Engineer: Which surface of the target does this nanobody cover? The target is a bacterial acylphosphatase.

Target sequence: MVRRRVVVHGRVQGVFFRASCEQEAGRLGLAGWVTNRPDGTVEAAFEGEPAAVDRMVAWCRGGPPRASVTEVVVTDEVPQGESGFRTV

Starting nanobody: DVQLVESGGGLVQPGGSLRLSCAASGFSFSTGTMGWFRQAPGKEREFIGAILLSENIIYYAVSEKGRFTISRDNSKNTLYLQMNSLRPEDTAVYYCAATRRSLLFITGPEDFDYWGQGTLVTVSS

Predicted structure:
């Protein structure tokens, strides 16, 4: 189990990023959350199997079709034993 | 063939800022992974952060807490480390490292094939 904190930069709010992220995290069996930050970025935490978390980070680099992602910033975190994935 | 040359180190007071540069030659910024490590006296090299060059995905070690920022300038083949809010415990030799592999996990210095000579950063009042 690994946990990663992700901040996604670009035109990423108002483009269904959080909804698409929740759907994809669910498909990959990940726990955690996603939220819009006041500075215009999208922040998320993903917890689960290493390969699934890596695929989720890769998904964030592209985002949903209307998003224009310019940078993804990733920080490793200690797993917290969360279950389920939610939009915050 | 690959050469990494760090610069920008020096003496700075606590709370100060420094920007380190790593000029790369013989290494393409189109693929691969580059990163920053540091080594304090008597300690092992500590991972700071890295960038997957083709994807522009930037990873930071947990311990950095947002004080350090990695960036790059492809036109100058140069990687940067912006260090803010420096503390005496940041005193170390800072190393630039590179590999042609796109690393999914960075576990330590052994993941990197090429290393610079290091630049000393001293944070002291």
């Amino acid at each position: 189990m690994v946990r990663r904190r992700v901040v996604v930069h670009g035109r990423v709010q108002g483009v269904f990023f959080r909804a698409s992220c929740e759907q994809e995290a669910g498909r990959l069996g990940l726990a955690g959350w996603v939220t819009n930050r006041p500075d215009g970025t999208v922040e998320a935490a993903f917890e689960g199997e290493p390969a699934a978390v890596d695929r989720m980070v890769a998904w964030c680099r592209g985002g949903p079709p209307r998003a224009s992602v310019t940078e993804v910033v990733v920080t490793d975190e200690v797993p917290q034993g969360e279950s389920g994935f939610r939009t915050v | 063939d690959v050469q990494l040359v760090e610069s920008g180190g020096g003496l700075v007071q606590p709370g100060g800022s420094l920007r380190l540069s790593c000029a790369a030659s013989g290494f393409s910024f189109s693929t691969g992974t580059m990163g920053w490590f540091r080594q304090a006296p008597g300690k092992e090299r500590e991972f700071i952060g890295a960038i997957l060059l083709s994807e522009n995905i930037i990873y930071y070690a947990v311990s950095e807490k947002g004080r350090f920022t990695i960036s790059r300038d492809n036109s100058k083949n140069t990687l940067y480390l912006q260090m803010n809010s420096l503390r005496p415990e940041d005193t170390a030799v800072y190393y630039c490292a590179a590999t042609r592999r796109s690393l999914l996990f960075i576990t330590g210095p052994e993941d990197f094939d090429y290393w610079g000579q290091g630049t000393l950063v001293t944070v002291s009042s």

Analyst: It covers a strand running from T70 to D76, along with nearby R4 and a helix face bearing D54, V57 and R61. The binder's CDR2 and adjoining framework pair with that strand through backbone hydrogen bonds, while CDR3 reaches the helix. Numbering is sequential along each chain and follows no antibody scheme. All structures and effects on binding here are predictions rather than measurements, so they may be mistaken.

Engineer: What does F105→E do in the binder's CDR3?

Analyst: It ranks worse than the start. F105 rests against target P50 and D54, whereas the glutamate variant cannot be placed reliably. Trading a nonpolar ring for a negative charge beside an aspartate is plausibly unfavorable.

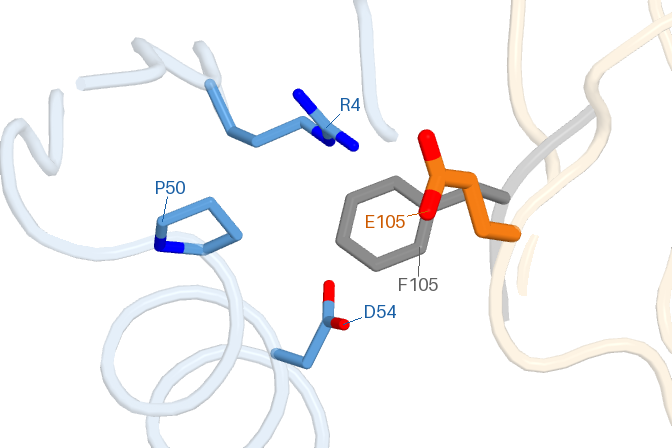
F105→E near target R4, P50 and D54, with the old side chain gray, the new one orange and target residues blue. Here and below, any dashes link polar atoms that lie close in one sampled model; the text follows the consensus of the predictions, so the two can differ.

Engineer: And N56→V, in CDR2?

Analyst: That variant also ranks lower. Binder N56 hydrogen-bonds to the backbone of target T70, and with valine the binding arrangement is uncertain. Valine's side chain cannot make that bond, which may account for the drop.

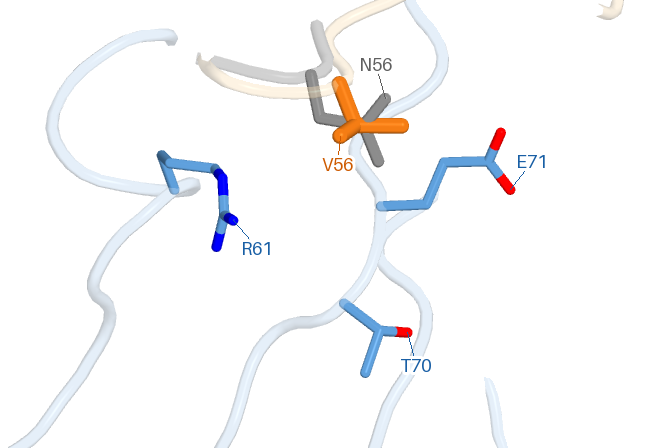
N56→V beside target R61, T70 and E71.

Engineer: How does F105→L fare?

Analyst: It ranks below the start. Phenylalanine's contacts with target P50 and D54 give way to a complex too uncertain to read. Since leucine is also nonpolar, hydrophobicity alone seems insufficient, and the ring's size or flatness may matter.

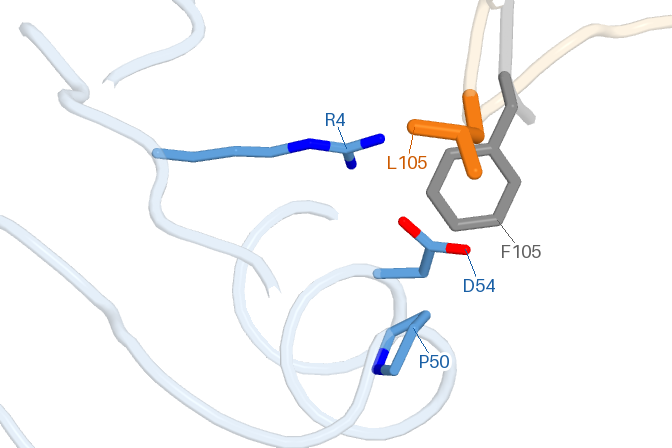
F105→L with target R4, P50 and D54.

Engineer: What about I57→V in the binder's CDR2?

Analyst: It ranks worse, so the starting design remains the current lead. Binder I57 nestles among target V57, R61 and V72, where helix meets strand. The variant has no dependable placement, but valine is one carbon smaller and may fill that space less well.

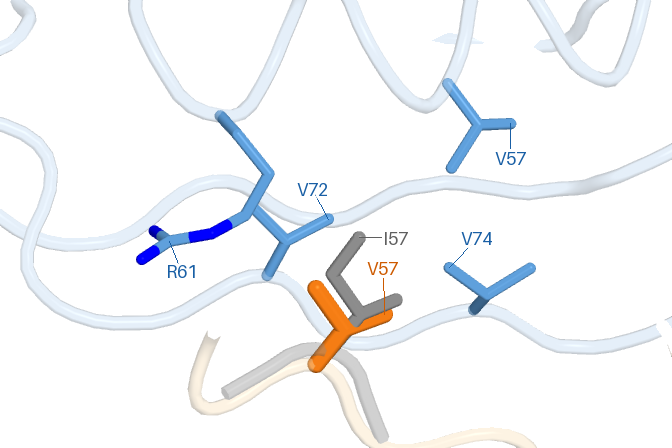
Binder I57→V among target V57, R61, V72 and V74.

Engineer: What happens next door with I58→Y?

Analyst: The variant ranks better and becomes the current lead. Both residues lie against target E71 and make backbone hydrogen bonds with target V72 and V74. A broad ring may cover the strand more fully, though the unchanged contacts don't establish why it helps.

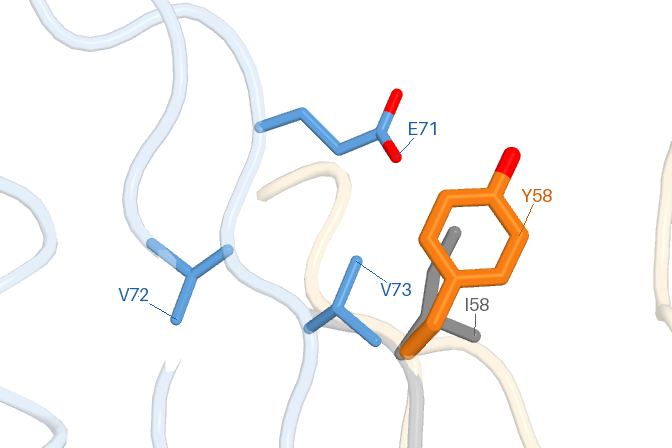
I58→Y alongside target E71, V72 and V73.

Engineer: With Y58 carried forward, what does Y59→R do in CDR2?

Analyst: It ranks far worse. Binder Y59 leans on target V74 in the current lead, while the arginine variant has no trustworthy binding geometry. Losing the ring could be costly, as could bringing a positive charge near target R4.

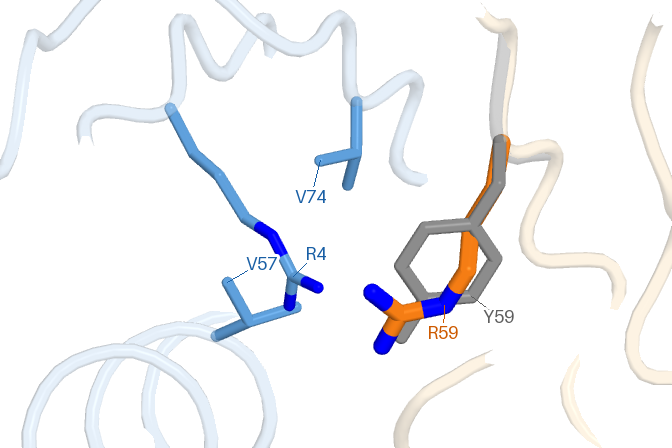
Y59→R, laid onto the earlier design's pose, with target R4, V57 and V74.

Engineer: And Y58→V?

Analyst: This one ranks far below the current lead. Tyrosine touches target E71 and pairs with the backbone of V72 and V74, but with valine the nanobody's position is unresolved. Valine generally suits strands, so a liking for that conformation seems insufficient here.

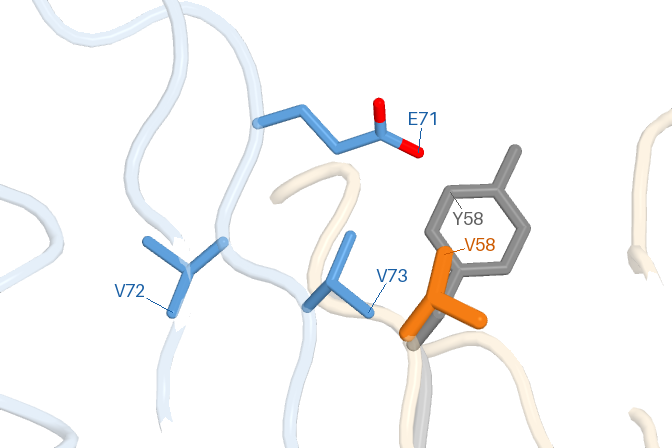
Y58→V next to target E71, V72 and V73.

Engineer: How does T107→S in CDR3 compare?

Analyst: It ranks about the same, and T107 stays. Neither residue makes lasting contact with the target, which fits the small consequence of removing a methyl group.

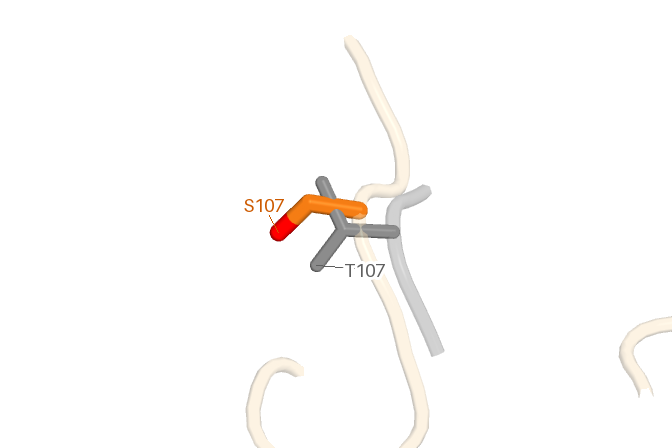
T107→S, with no target residue close enough to draw.

Engineer: What about D111→Y, also in CDR3?

Analyst: It ranks higher and is carried forward with Y58. Neither aspartate nor tyrosine holds a target contact here, but contacts appear elsewhere. Binder Y59 now touches and hydrogen-bonds to target D76, and binder F105 reaches target V57. The mutation may act indirectly, by altering how CDR3 settles.

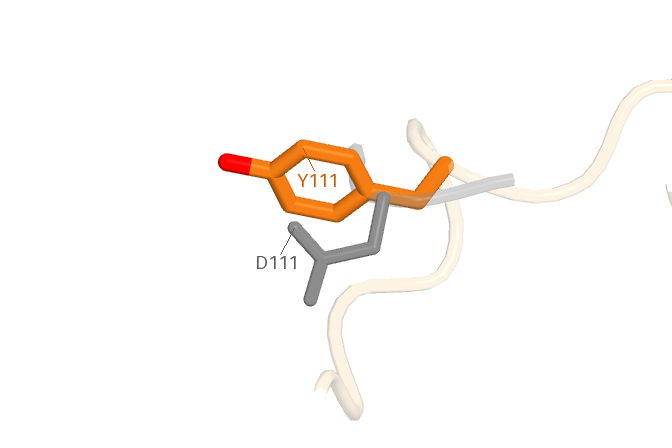
D111→Y, with no target residue within drawing range.

Engineer: What comes of I106→E in the same loop?

Analyst: The variant ranks better, so the current lead now carries I58→Y/I106→E/D111→Y. Position 106 has no consistent target partner before or after, so contacts don't explain the gain. Glutamate might suit a spot exposed to water better than isoleucine does, but that is conjecture.

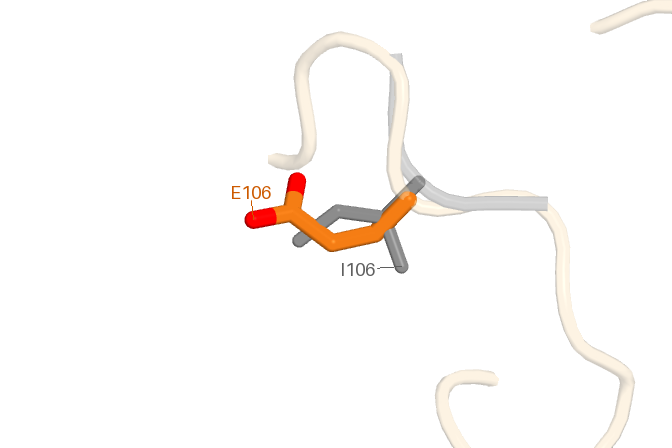
I106→E, with no target residue near enough to show.

Engineer: And T31→S, over in CDR1?

Analyst: The ranking is essentially unchanged, and the current lead keeps T31. Both side chains are small and carry a hydroxyl, and neither steadily engages the target.

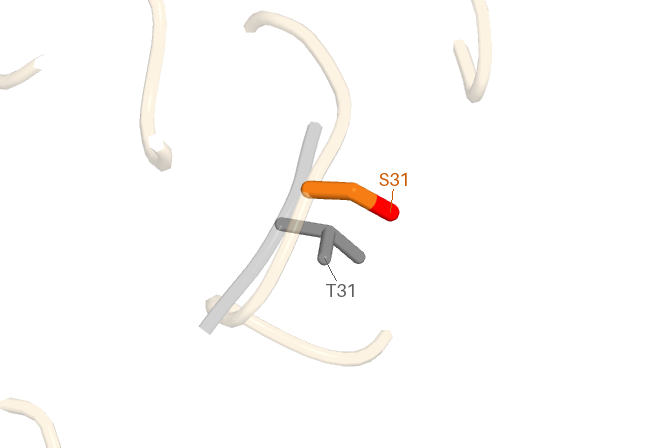
T31→S, without any target residue close enough to appear.

Engineer: How about S102→N in CDR3?

Analyst: It ranks about level with the current lead and is not kept. One polar group replaces another, and the longer asparagine finds no regular partner on the target, just as serine finds none.

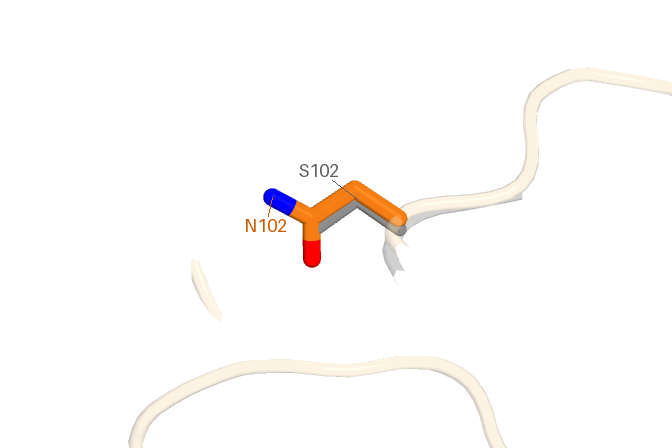
S102→N, with the target too distant to draw.

Engineer: Where does F105→I land?

Analyst: It ranks far lower. In the current lead, binder F105 lies against target R4, D54, V57 and V74, spanning helix and sheet. Isoleucine keeps R4 and D54 but loses both valines, and a new contact between binder L104 and target D54 does not make up for the change. Taken with the leucine and glutamate variants, this suggests that the site favors the reach and shape of an aromatic ring.

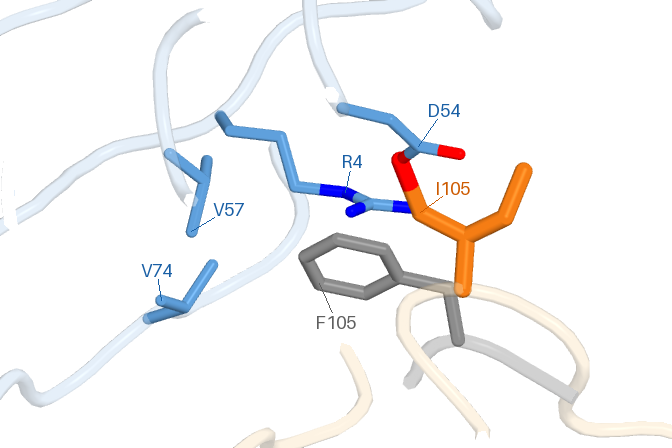
F105→I amid target R4, D54, V57 and V74.

Engineer: What does F112→Y do in CDR3?

Analyst: The ranking hardly moves, so F112 remains. Neither ring has a persistent contact with the target, and the added hydroxyl appears to be tolerated without contributing.

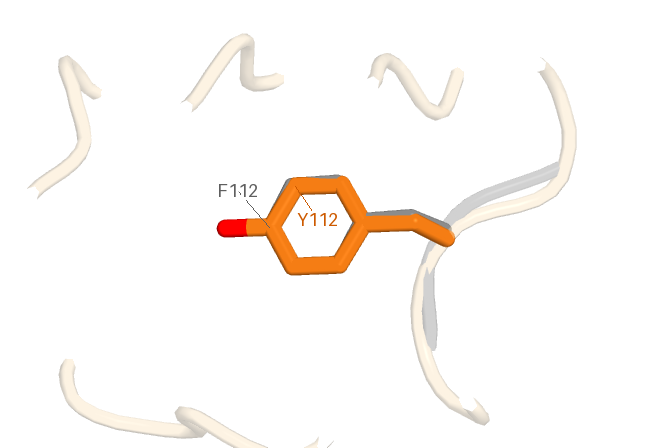
F112→Y, with no target residue near enough to include.

Engineer: And Y59→V?

Analyst: That ranks much worse than the current lead. Binder Y59 covers target V74 and D76 and hydrogen-bonds to D76, whereas valine only grazes V74. Binder L104 picks up contacts with target D54 and V57 without rescuing the variant. Tyrosine probably suits this spot by offering both a ring for the nonpolar valine and a hydroxyl for the aspartate, a combination that neither replacement supplies.

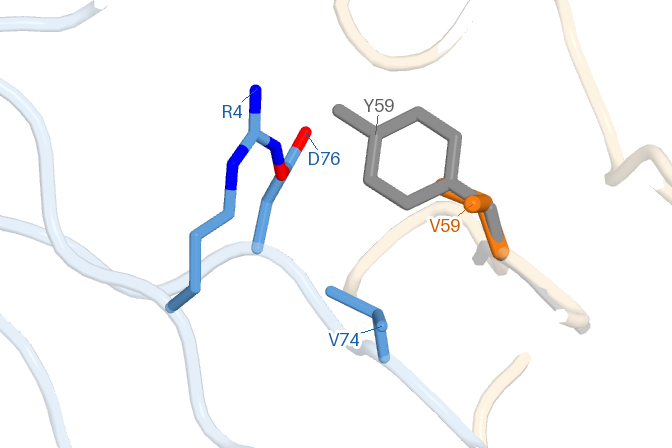
Y59→V facing target R4, V74 and D76.

Engineer: How does Y58→L compare?

Analyst: Leucine ranks worse, and Y58 stays. Both residues touch target E71 and V73 and keep the backbone bonds to target V72 and V74, so the contacts alone don't separate them. Because isoleucine, valine and leucine all rank below tyrosine, a broad ring may lie across these side chains better, though its hydroxyl could also play a part.

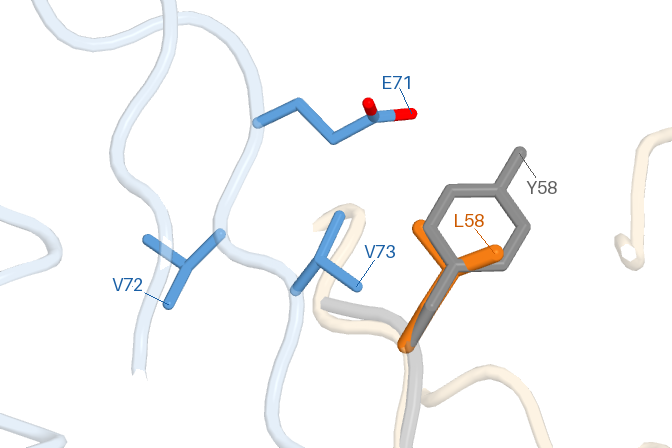
Y58→L against target E71, V72 and V73.

Engineer: Which design comes out best overall?

Analyst: The one carrying I58→Y/I106→E/D111→Y. It ranks far better than the start, and its interface is predicted with confidence.

Final sequence: DVQLVESGGGLVQPGGSLRLSCAASGFSFSTGTMGWFRQAPGKEREFIGAILLSENIYYYAVSEKGRFTISRDNSKNTLYLQMNSLRPEDTAVYYCAATRRSLLFETGPEYFDYWGQGTLVTVSS

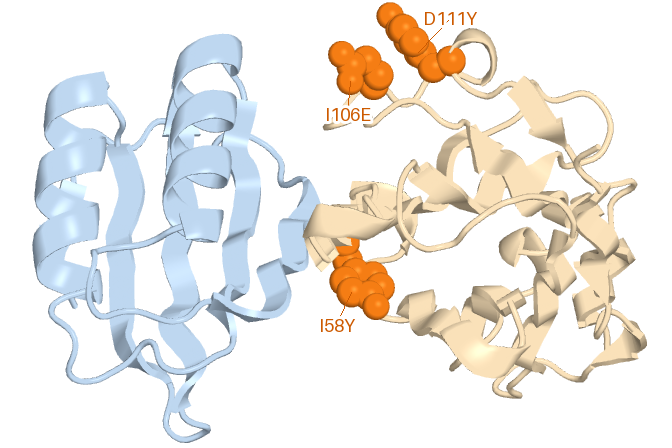
The whole final complex, with the target pale blue, the binder pale orange and the side chains changed by I58→Y/I106→E/D111→Y as orange spheres.

Engineer: So what does this target want from a binder?

Analyst: The predictions favor a strand that pairs with the target's own. In the final design, binder N56, Y58 and Y60 make backbone hydrogen bonds along target V72, V74 and D76. At one end, binder E55 forms a salt bridge with target R61, and at the other, binder V62 meets target D76 and E77. No variant alters binder E55, Y60 or V62, so their side-chain preferences remain open.

Along that stretch, the favored binder residues are a hydrogen-bonding asparagine at 56 for the backbone of target T70, an isoleucine at 57 between target R61 and V72, a tyrosine at 58 over target E71 and V73, and another at 59 for target V74 and D76. From CDR3, phenylalanine at 105 is favored for bridging helix and sheet. Binder E106 and Y111 are expected to help without steady contacts of their own, while conservative swaps away from the interface make little difference.

The predictions argue against shortening binder I57, removing the polar group of N56, or replacing the rings at 58, 59 and 105 with branched aliphatic side chains. They also disfavor arginine at 59 and glutamate at 105, each of which would sit near a like charge on the target.